# Designing a minibinder for a core-binding domain

A lone arginine stands out among the acidic, polar and hydrophobic residues of this site on the core-binding (CB) domain-containing protein from Bacillales. The binder has 64 residues, with an N-terminal loop and two helices.

Target sequence: MTKKTGLFDVNIDLDSIIVISEQAVTQRNNSKTIDEASVIIIQQMTASGYRPRTIKDYETILRNFKKVQDVQYLSDITLNTIYGWLEQMPVSNQTKLTRLKVLKSFLSKCFNNGWYESKFWQTITVKVDKQVKNGADEQDI

Starting binder: PHYDYTGMSKADLRALIRRIRRAIRKQRAVMRRYPGDRGAMRLLMPVLMAFRMLLRATERELAQ

The predicted pose of the binder on its target:
Amino acid sequence: MTKKTGLFDVNIDLDSIIVISEQAVTQRNNSKTIDEASVIIIQQMTASGYRPRTIKDYETILRNFKKVQDVQYLSDITLNTIYGWLEQMPVSNQTKLTRLKVLKSFLSKCFNNGWYESKFWQTITVKVDKQVKNGADEQDI
Amino acid sequence: PHYDYTGMSKADLRALIRRIRRAIRKQRAVMRRYPGDRGAMRLLMPVLMAFRMLLRATERELAQ
């Protein structure tokens, strides 16, 4: 019997779904933690001559993100967790944009180390009071 | 959601219900291995909820 579009086949292997779900957790837990990535990136920044103030900004932003989103792994940093982090901030959009730029800079360094397959964070914007170009105004379907 | 029960007898539905209940117990056991880990729950909880939805739908089908 041919399955119809939108119908769910009830004869699926439920045990394999359970195994796959725990494999995803195991893969996440074997991935690099934010703390491990931080240590490496800070060492690279120090060797490259970055100012201590800039390194402190990275540490401050990462500590806040980990606390607010209650996350530990690089794989926990997603569009959803970044938007959740921005949404909860009781600050101006200019401050949100400044903090987001620090996070994006850290993520770009993670990408350069091969720890992400894509720069998914590049689509995230924060509208600023003056003249923020709205992504919707420039989107092409 | 739409589930396809075509050709399933009452006995088939009861057997499926037992399979689903066992899967729910197994998924809950997996989740207990990661207490307090919200990242793990984001990955594991949707599976449990999908199994619960399937169970409820199958119980309704059996009751017809």
């Amino acid at each position: 019997m041919t399955k119809k579009t939108g119908l769910f086949d009830v004869n699926i292997d439920l045990d394999s779904i359970i195994v796959i779900s725990e494999q995803a957790v195991t893969q996440r837990n074997n991935s690099k933690t934010i703390d491990e990535a931080s240590v490496i990136i800070i060492q690279q920044m120090t060797a490259s001559g970055y100012r201590p103030r800039t390194i402190k900004d990275y540490e401050t932003i990462l500590r806040n993100f980990k606390k607010v989103q209650d996350v530990q792994y690089l794989s926990d940093i997603t569009l959803n967790t970044i938007y959740g982090w921005l949404e909860q901030m009781p600050v101006s959009n200019q401050t949100k944009l400044t903090r987001l730029k620090v996070l994006k800079s850290f993520l770009s360094k993670c990408f350069n180390n091969g720890w992400y397959e894509s720069k998914f964070w590049q689509t995230i914007t924060v509208k600023v009071d003056k003249q923020v170009k709205n992504g919707a105004d420039e989107q092409d379907i | 959601p739409h589930y396809d029960y075509t050709g399933m007898s009452k006995a088939d539905l009861r057997a499926l219900i037992r399979r689903i209940r066992r899967a729910i117990r197994k998924q809950r056991a997996v989740m207990r291995r990661y207490p307090g880990d919200r990242g793990a729950m984001r990955l594991l909880m949707p599976v449990l909820m999908a199994f619960r939805m399937l169970l409820r739908a199958t119980e309704r089908e059996l009751a017809q």

All structures here are computer models, and every binding effect is predicted from them rather than measured. Each candidate makes substitutions in the running best, initially the starting binder, and only improvements carry forward. Residues belong to the binder unless marked as the target's.

## The face of helix 2

Problem 1. Should I expect p.Gly39Asp/p.Val47Asn to boost binding?

Solution. No, expect a decline. Val47 rests against target Ile17, whereas Asn47 hydrogen-bonds to that residue's backbone and to target Ser21. Position 39 only grazes the target either way. The new bonds may not repay the lost hydrophobic contact, but neither substitution is tested alone.

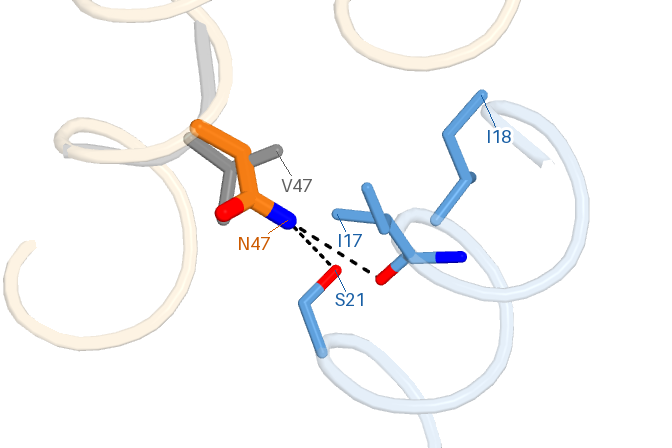
Position 47 in p.Val47Asn, with the old binder overlaid on the new pose, shows the old side chain in gray, the new in orange and target Ile17, Ile18 and Ser21 in blue. Here and below, any dashes link polar atoms that lie close in one sampled model; a bond that most other predictions lack is treated as absent in the text.

## The N-terminal loop and the helices

Problem 2. What does p.Tyr3His/p.Ala23Val do to binding?

Solution. Nothing notable; predicted binding holds steady. His3 gives up tyrosine's packing against target Phe8 and Val10, and the loop loses its backbone hydrogen bonds to Phe8. Val23 keeps alanine's contact with target Leu14 and adds Ile18.

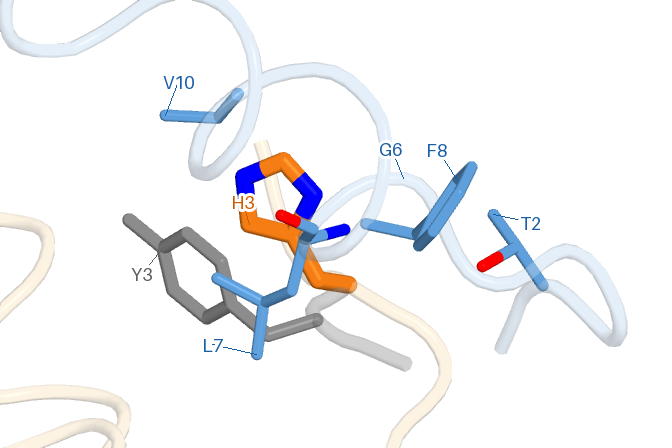
The p.Tyr3His substitution appears near target Thr2, Phe8 and Val10.

Problem 3. Should p.Tyr3Arg be considered a downgrade from the running best?

Solution. No, it is predicted to be a lateral move. Arg3 finds no lasting partner, and the backbone bonds to target Phe8 disappear again, while Arg42 gains a bond to the backbone of target Gln69. The loop's grip seems dispensable.

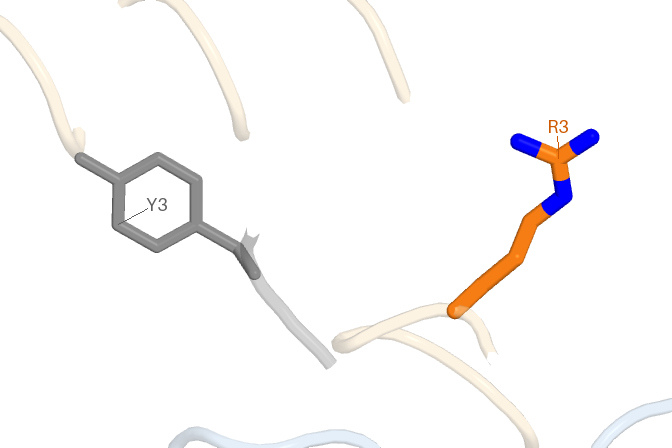
The p.Tyr3Arg substitution is shown with the old binder overlaid on the new pose and no target residue close enough to draw.

Problem 4. Is p.Tyr3Phe/p.Arg19Lys positive, negative or null for affinity?

Solution. Null, by prediction. Phe3 merely brushes target Phe8. Arg19 hydrogen-bonds to the backbone of target Ile12, while Lys19 instead leans on target Leu14, with no apparent net cost.

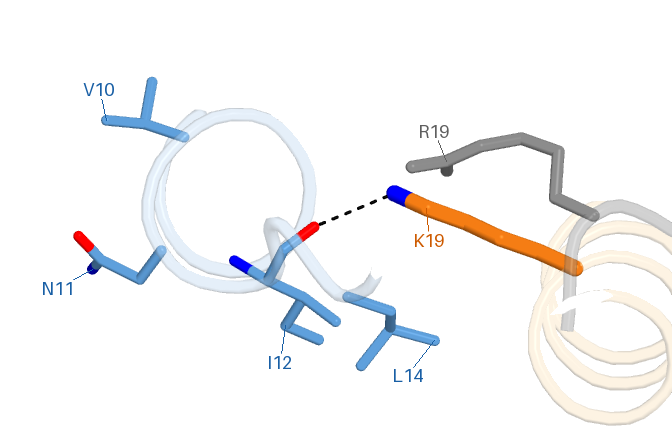
The p.Arg19Lys substitution appears with target Val10, Asn11, Ile12 and Leu14.

Problem 5. Should I expect p.Val30Thr/p.Leu43Met to boost binding?

Solution. No, expect no change. Thr30 touches target Glu22 as the similarly sized valine does. Met43 keeps leucine's contacts with target Ala24, Val25 and Arg28, suggesting that another hydrophobic chain can serve here.

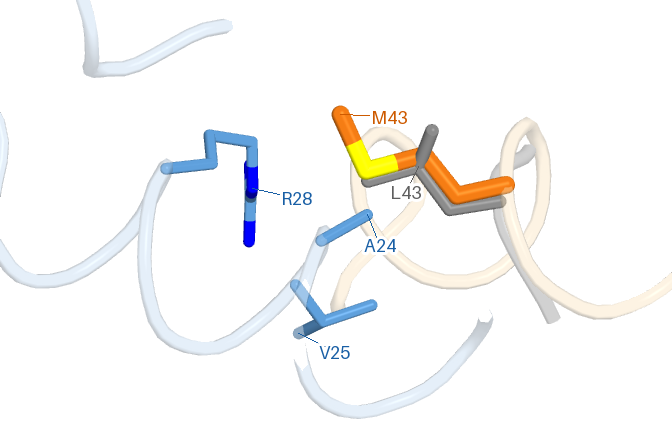
The p.Leu43Met substitution faces target Ala24, Val25 and Arg28.

Problem 6. What does p.Leu16Ile do to binding?

Solution. Modelled binding holds steady. Leu16 in helix 1 meets target Val10, whereas the differently branched isoleucine has no consistent partner. That contact probably contributes little.

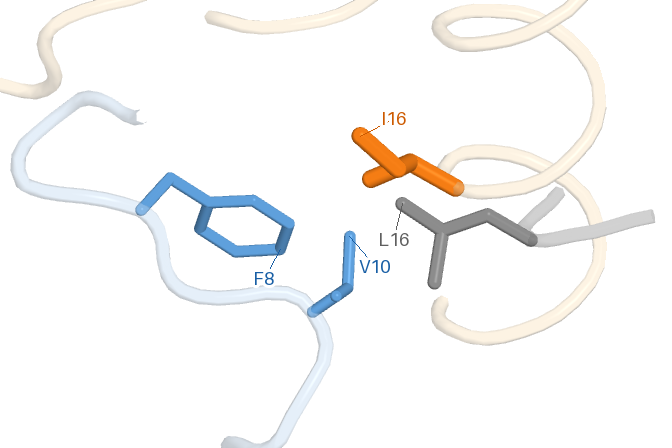
The p.Leu16Ile substitution is drawn with target Phe8 and Val10.

Problem 7. Is p.Tyr5Phe/p.Arg19Lys a downgrade from the running best?

Solution. No, the prediction is essentially a sideways step. Phe5 retains tyrosine's contact with target Val10, and Lys19 again trades the bond to target Ile12 for packing against Leu14. The backbone bonds to target Phe8 are lost. The starting binder remains the running best.

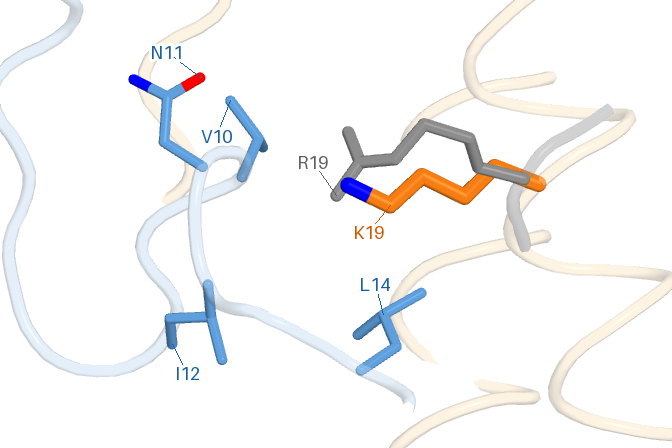
This candidate's p.Arg19Lys appears beside target Val10, Asn11, Ile12 and Leu14.

## Around the turn between the helices

Problem 8. How does p.Val30Gln rate for affinity: positive, negative or null?

Solution. Positive, by prediction. Gln30 in helix 1 keeps valine's contact with target Glu22 and adds a hydrogen bond to target Ser21. The reach of its amide plausibly explains the gain, despite a few contacts lost elsewhere. This candidate becomes the running best.

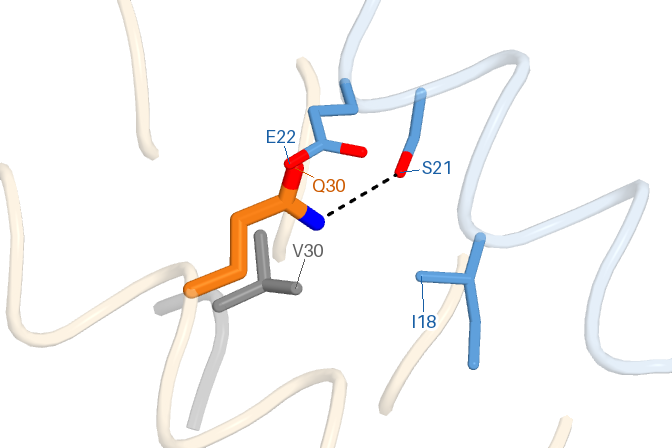
The p.Val30Gln substitution faces target Ile18, Ser21 and Glu22.

Problem 9. Should I expect p.Asp37Ser to boost binding?

Solution. No, expect a decline. Asp37, in the turn, forms a salt bridge with target Arg28, the site's lone arginine. Short, neutral serine scarcely reaches it, so the missing charge pair is the likely cause.

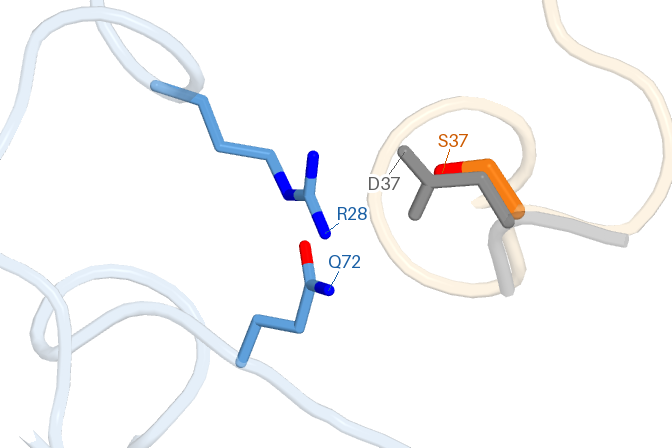
The p.Asp37Ser substitution appears with target Arg28 and Gln72.

Problem 10. What does p.Gly39Tyr do to binding?

Solution. It greatly weakens predicted binding. Gly39, early in helix 2, skims target Arg28, Asp70 and Asp76. Tyr39 presses against Arg28, but the binder shifts, separating Leu43 from target Arg28 and Arg42 from target Thr81. There seems to be too little room for a ring.

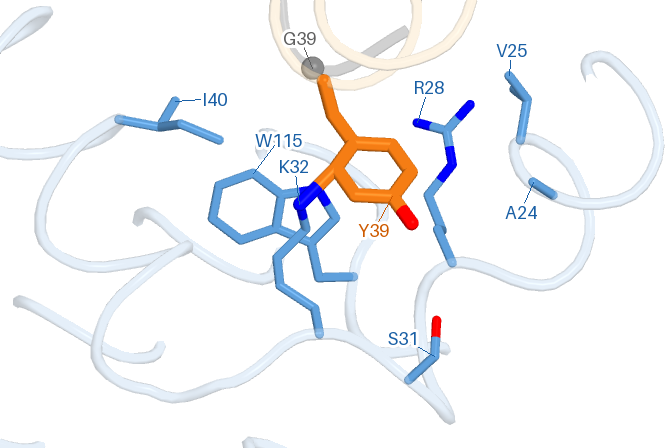
The p.Gly39Tyr substitution, with the old binder overlaid on the new pose, appears among target residues including Ala24, Val25 and Arg28.

Problem 11. Should p.Arg38Met/p.Leu44Ile count as a downgrade from the running best?

Solution. No, it is a predicted upgrade. In helix 2, Met38 lies against target Asp70 as arginine does, while Ile44 keeps target Val25 but loses Ser21. Arg19 regains its bond to target Ile12. These contacts do not clearly explain the gain. Both substitutions join Gln30 in the running best.

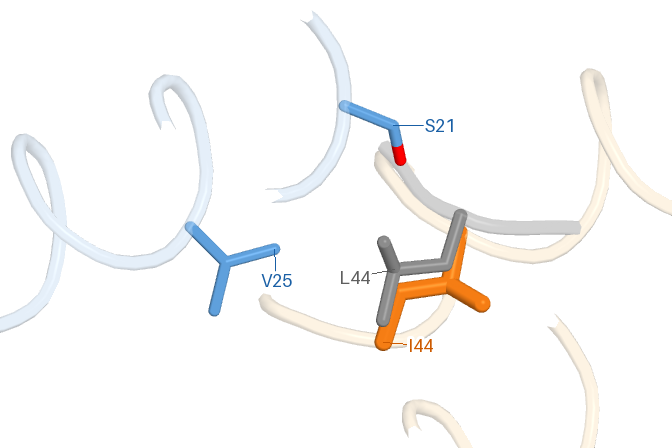
The p.Leu44Ile substitution is drawn with target Ser21 and Val25.

## The edges and middle of the interface

Problem 12. Is p.Tyr3Trp/p.Met38Glu positive, negative or null for affinity?

Solution. Negative, by prediction. Tyr3 has no stable contact in the running best, whereas Trp3 reaches target Val10. Glu38 stays against target Asp70, bringing like charges together. Repulsion is plausible, although this candidate cannot separate the two effects.

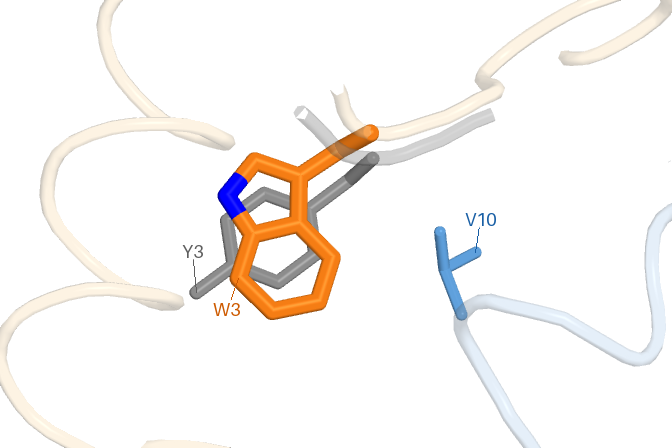
The p.Tyr3Trp substitution appears beside target Val10.

Problem 13. Should I expect p.Met8Ile to boost binding?

Solution. No, expect no change. In this background, neither side chain at this loop position holds a contact with the target, so there is probably little to gain or lose.

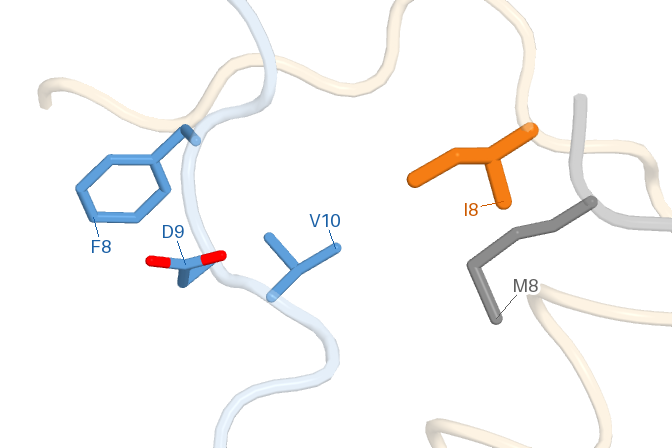
The p.Met8Ile substitution is shown with target Phe8, Asp9 and Val10.

Problem 14. What does p.Arg42His/p.Phe51Trp do to binding?

Solution. It sharply weakens predicted binding. In helix 2, Arg42 bonds to the backbone of target Gln69 and touches Thr81, while Phe51 covers target Leu14, Ile17 and Ile18. The candidate cannot be placed reliably, so its contacts are unknown. Histidine may be too short, tryptophan too bulky, or both.

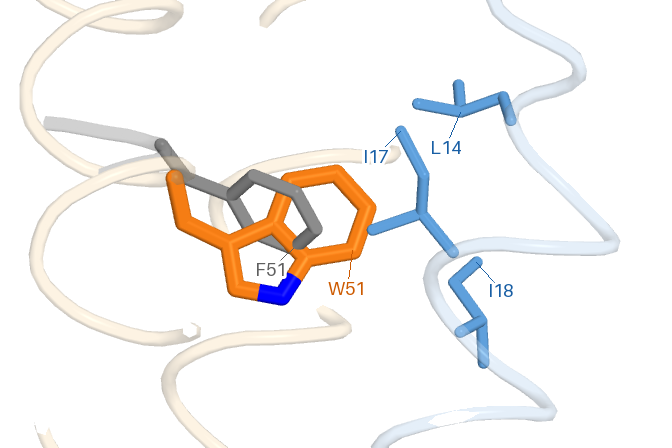
The p.Phe51Trp substitution is drawn with target Leu14, Ile17 and Ile18.

Problem 15. Is p.Met38Glu alone a downgrade from the running best?

Solution. Yes, a predicted downgrade. Both side chains contact target Asp70, which points to charge repulsion rather than lost packing. This substitution could also account for the decline of candidate 12.

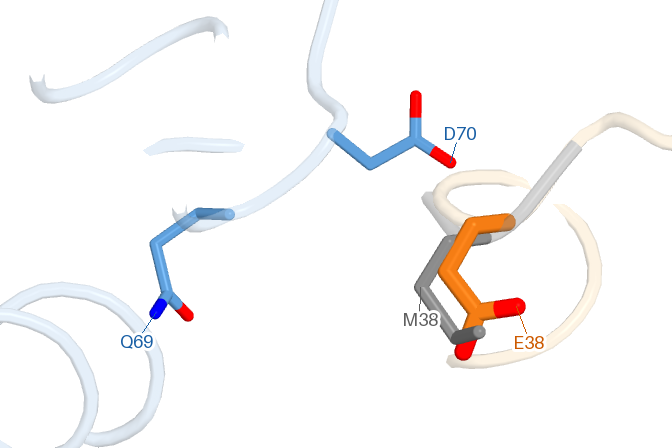
The p.Met38Glu substitution appears beside target Gln69 and Asp70.

Problem 16. How does p.Asp4Glu/p.Leu43Gln rate for affinity: positive, negative or null?

Solution. Strongly negative, by prediction. Asp4 only brushes target Phe8, whereas Leu43 nestles against target Ala24, Val25 and Arg28. No trustworthy arrangement emerges for the candidate. Since methionine is tolerated at position 43, glutamine's polarity is the likelier cause, though it is not isolated.

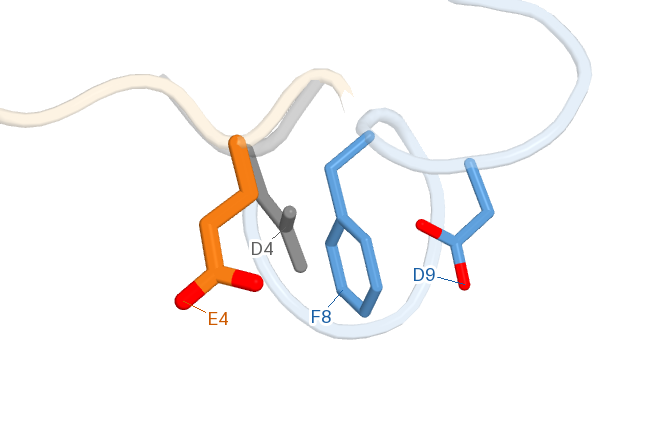
The p.Asp4Glu substitution, with the candidate overlaid on the earlier pose, appears near target Phe8 and Asp9.

Problem 17. Should I expect p.Ile44Leu to boost binding?

Solution. No, expect no change. Restoring leucine keeps target Val25 and recovers Ser21, and Ala40 also meets target Val25. Either isomer seems to serve, which points to Met38 as the source of candidate 11's gain. The running best keeps Ile44.

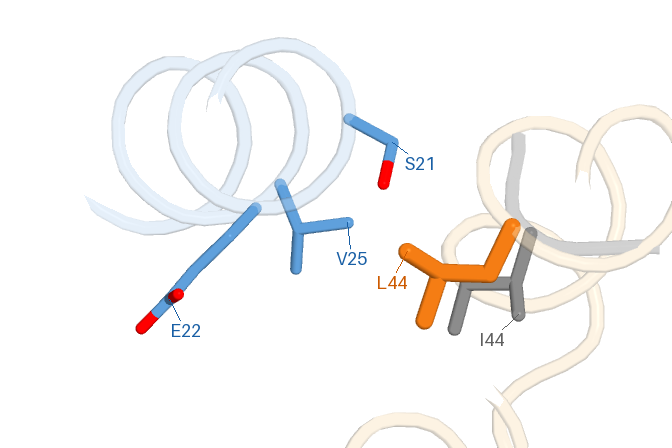
The p.Ile44Leu substitution is shown with target Ser21, Glu22 and Val25.

Problem 18. What does p.Gln30Lys do to binding?

Solution. It weakens predicted binding. Like glutamine, Lys30 bonds to target Ser21 and touches Glu22, and it adds a bond to the backbone of target Ile18. The contacts alone do not explain the decline; partly burying a charge may cost more than the bonds return.

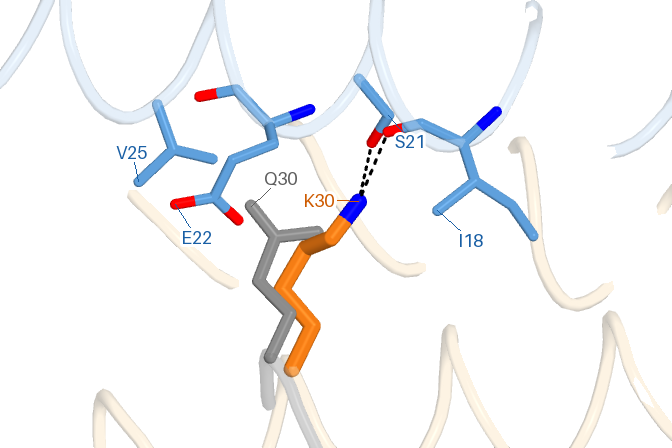
The p.Gln30Lys substitution faces target Ile18, Ser21, Glu22 and Val25.

## The whole interface

The overall best is p.Val30Gln/p.Arg38Met/p.Leu44Ile. Its interface is confidently modelled, and it is predicted to bind far better than the starting binder.

Final binder: PHYDYTGMSKADLRALIRRIRRAIRKQRAQMRRYPGDMGAMRLIMPVLMAFRMLLRATERELAQ

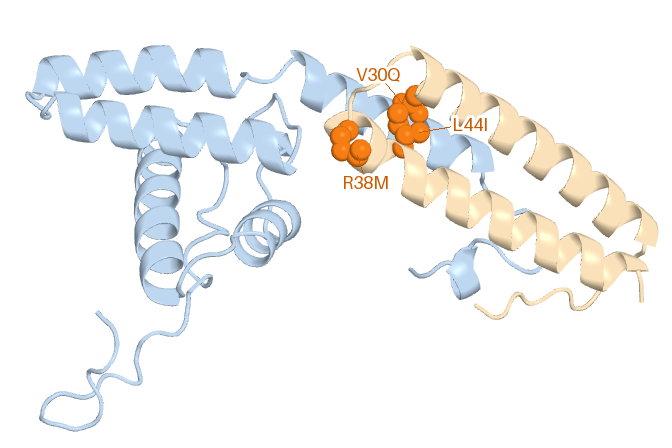
The final complex shows the target in pale blue and the binder in pale orange, with Gln30, Met38 and Ile44 as orange spheres.

The predictions favor hydrophobic cover along the target's helix: Val47 and Phe51 over its Leu14, Ile17 and Ile18 patch, leucine or methionine at position 43, and leucine or isoleucine at 44 beside target Val25. Around these, they favor neutral Gln30 reaching target Ser21, acidic Asp37 pairing with target Arg28, and uncharged Met38 against target Asp70. Arg42 is worth retaining near target Gln69, although the evidence for positions 42, 43, 47 and 51 comes only from paired substitutions.

The N-terminal loop appears tolerant of change. The predictions argue against a bulky ring at 39, glutamate at 38, lysine at 30 and, less certainly, polar amides at 43 or 47, even where a substitution adds hydrogen bonds.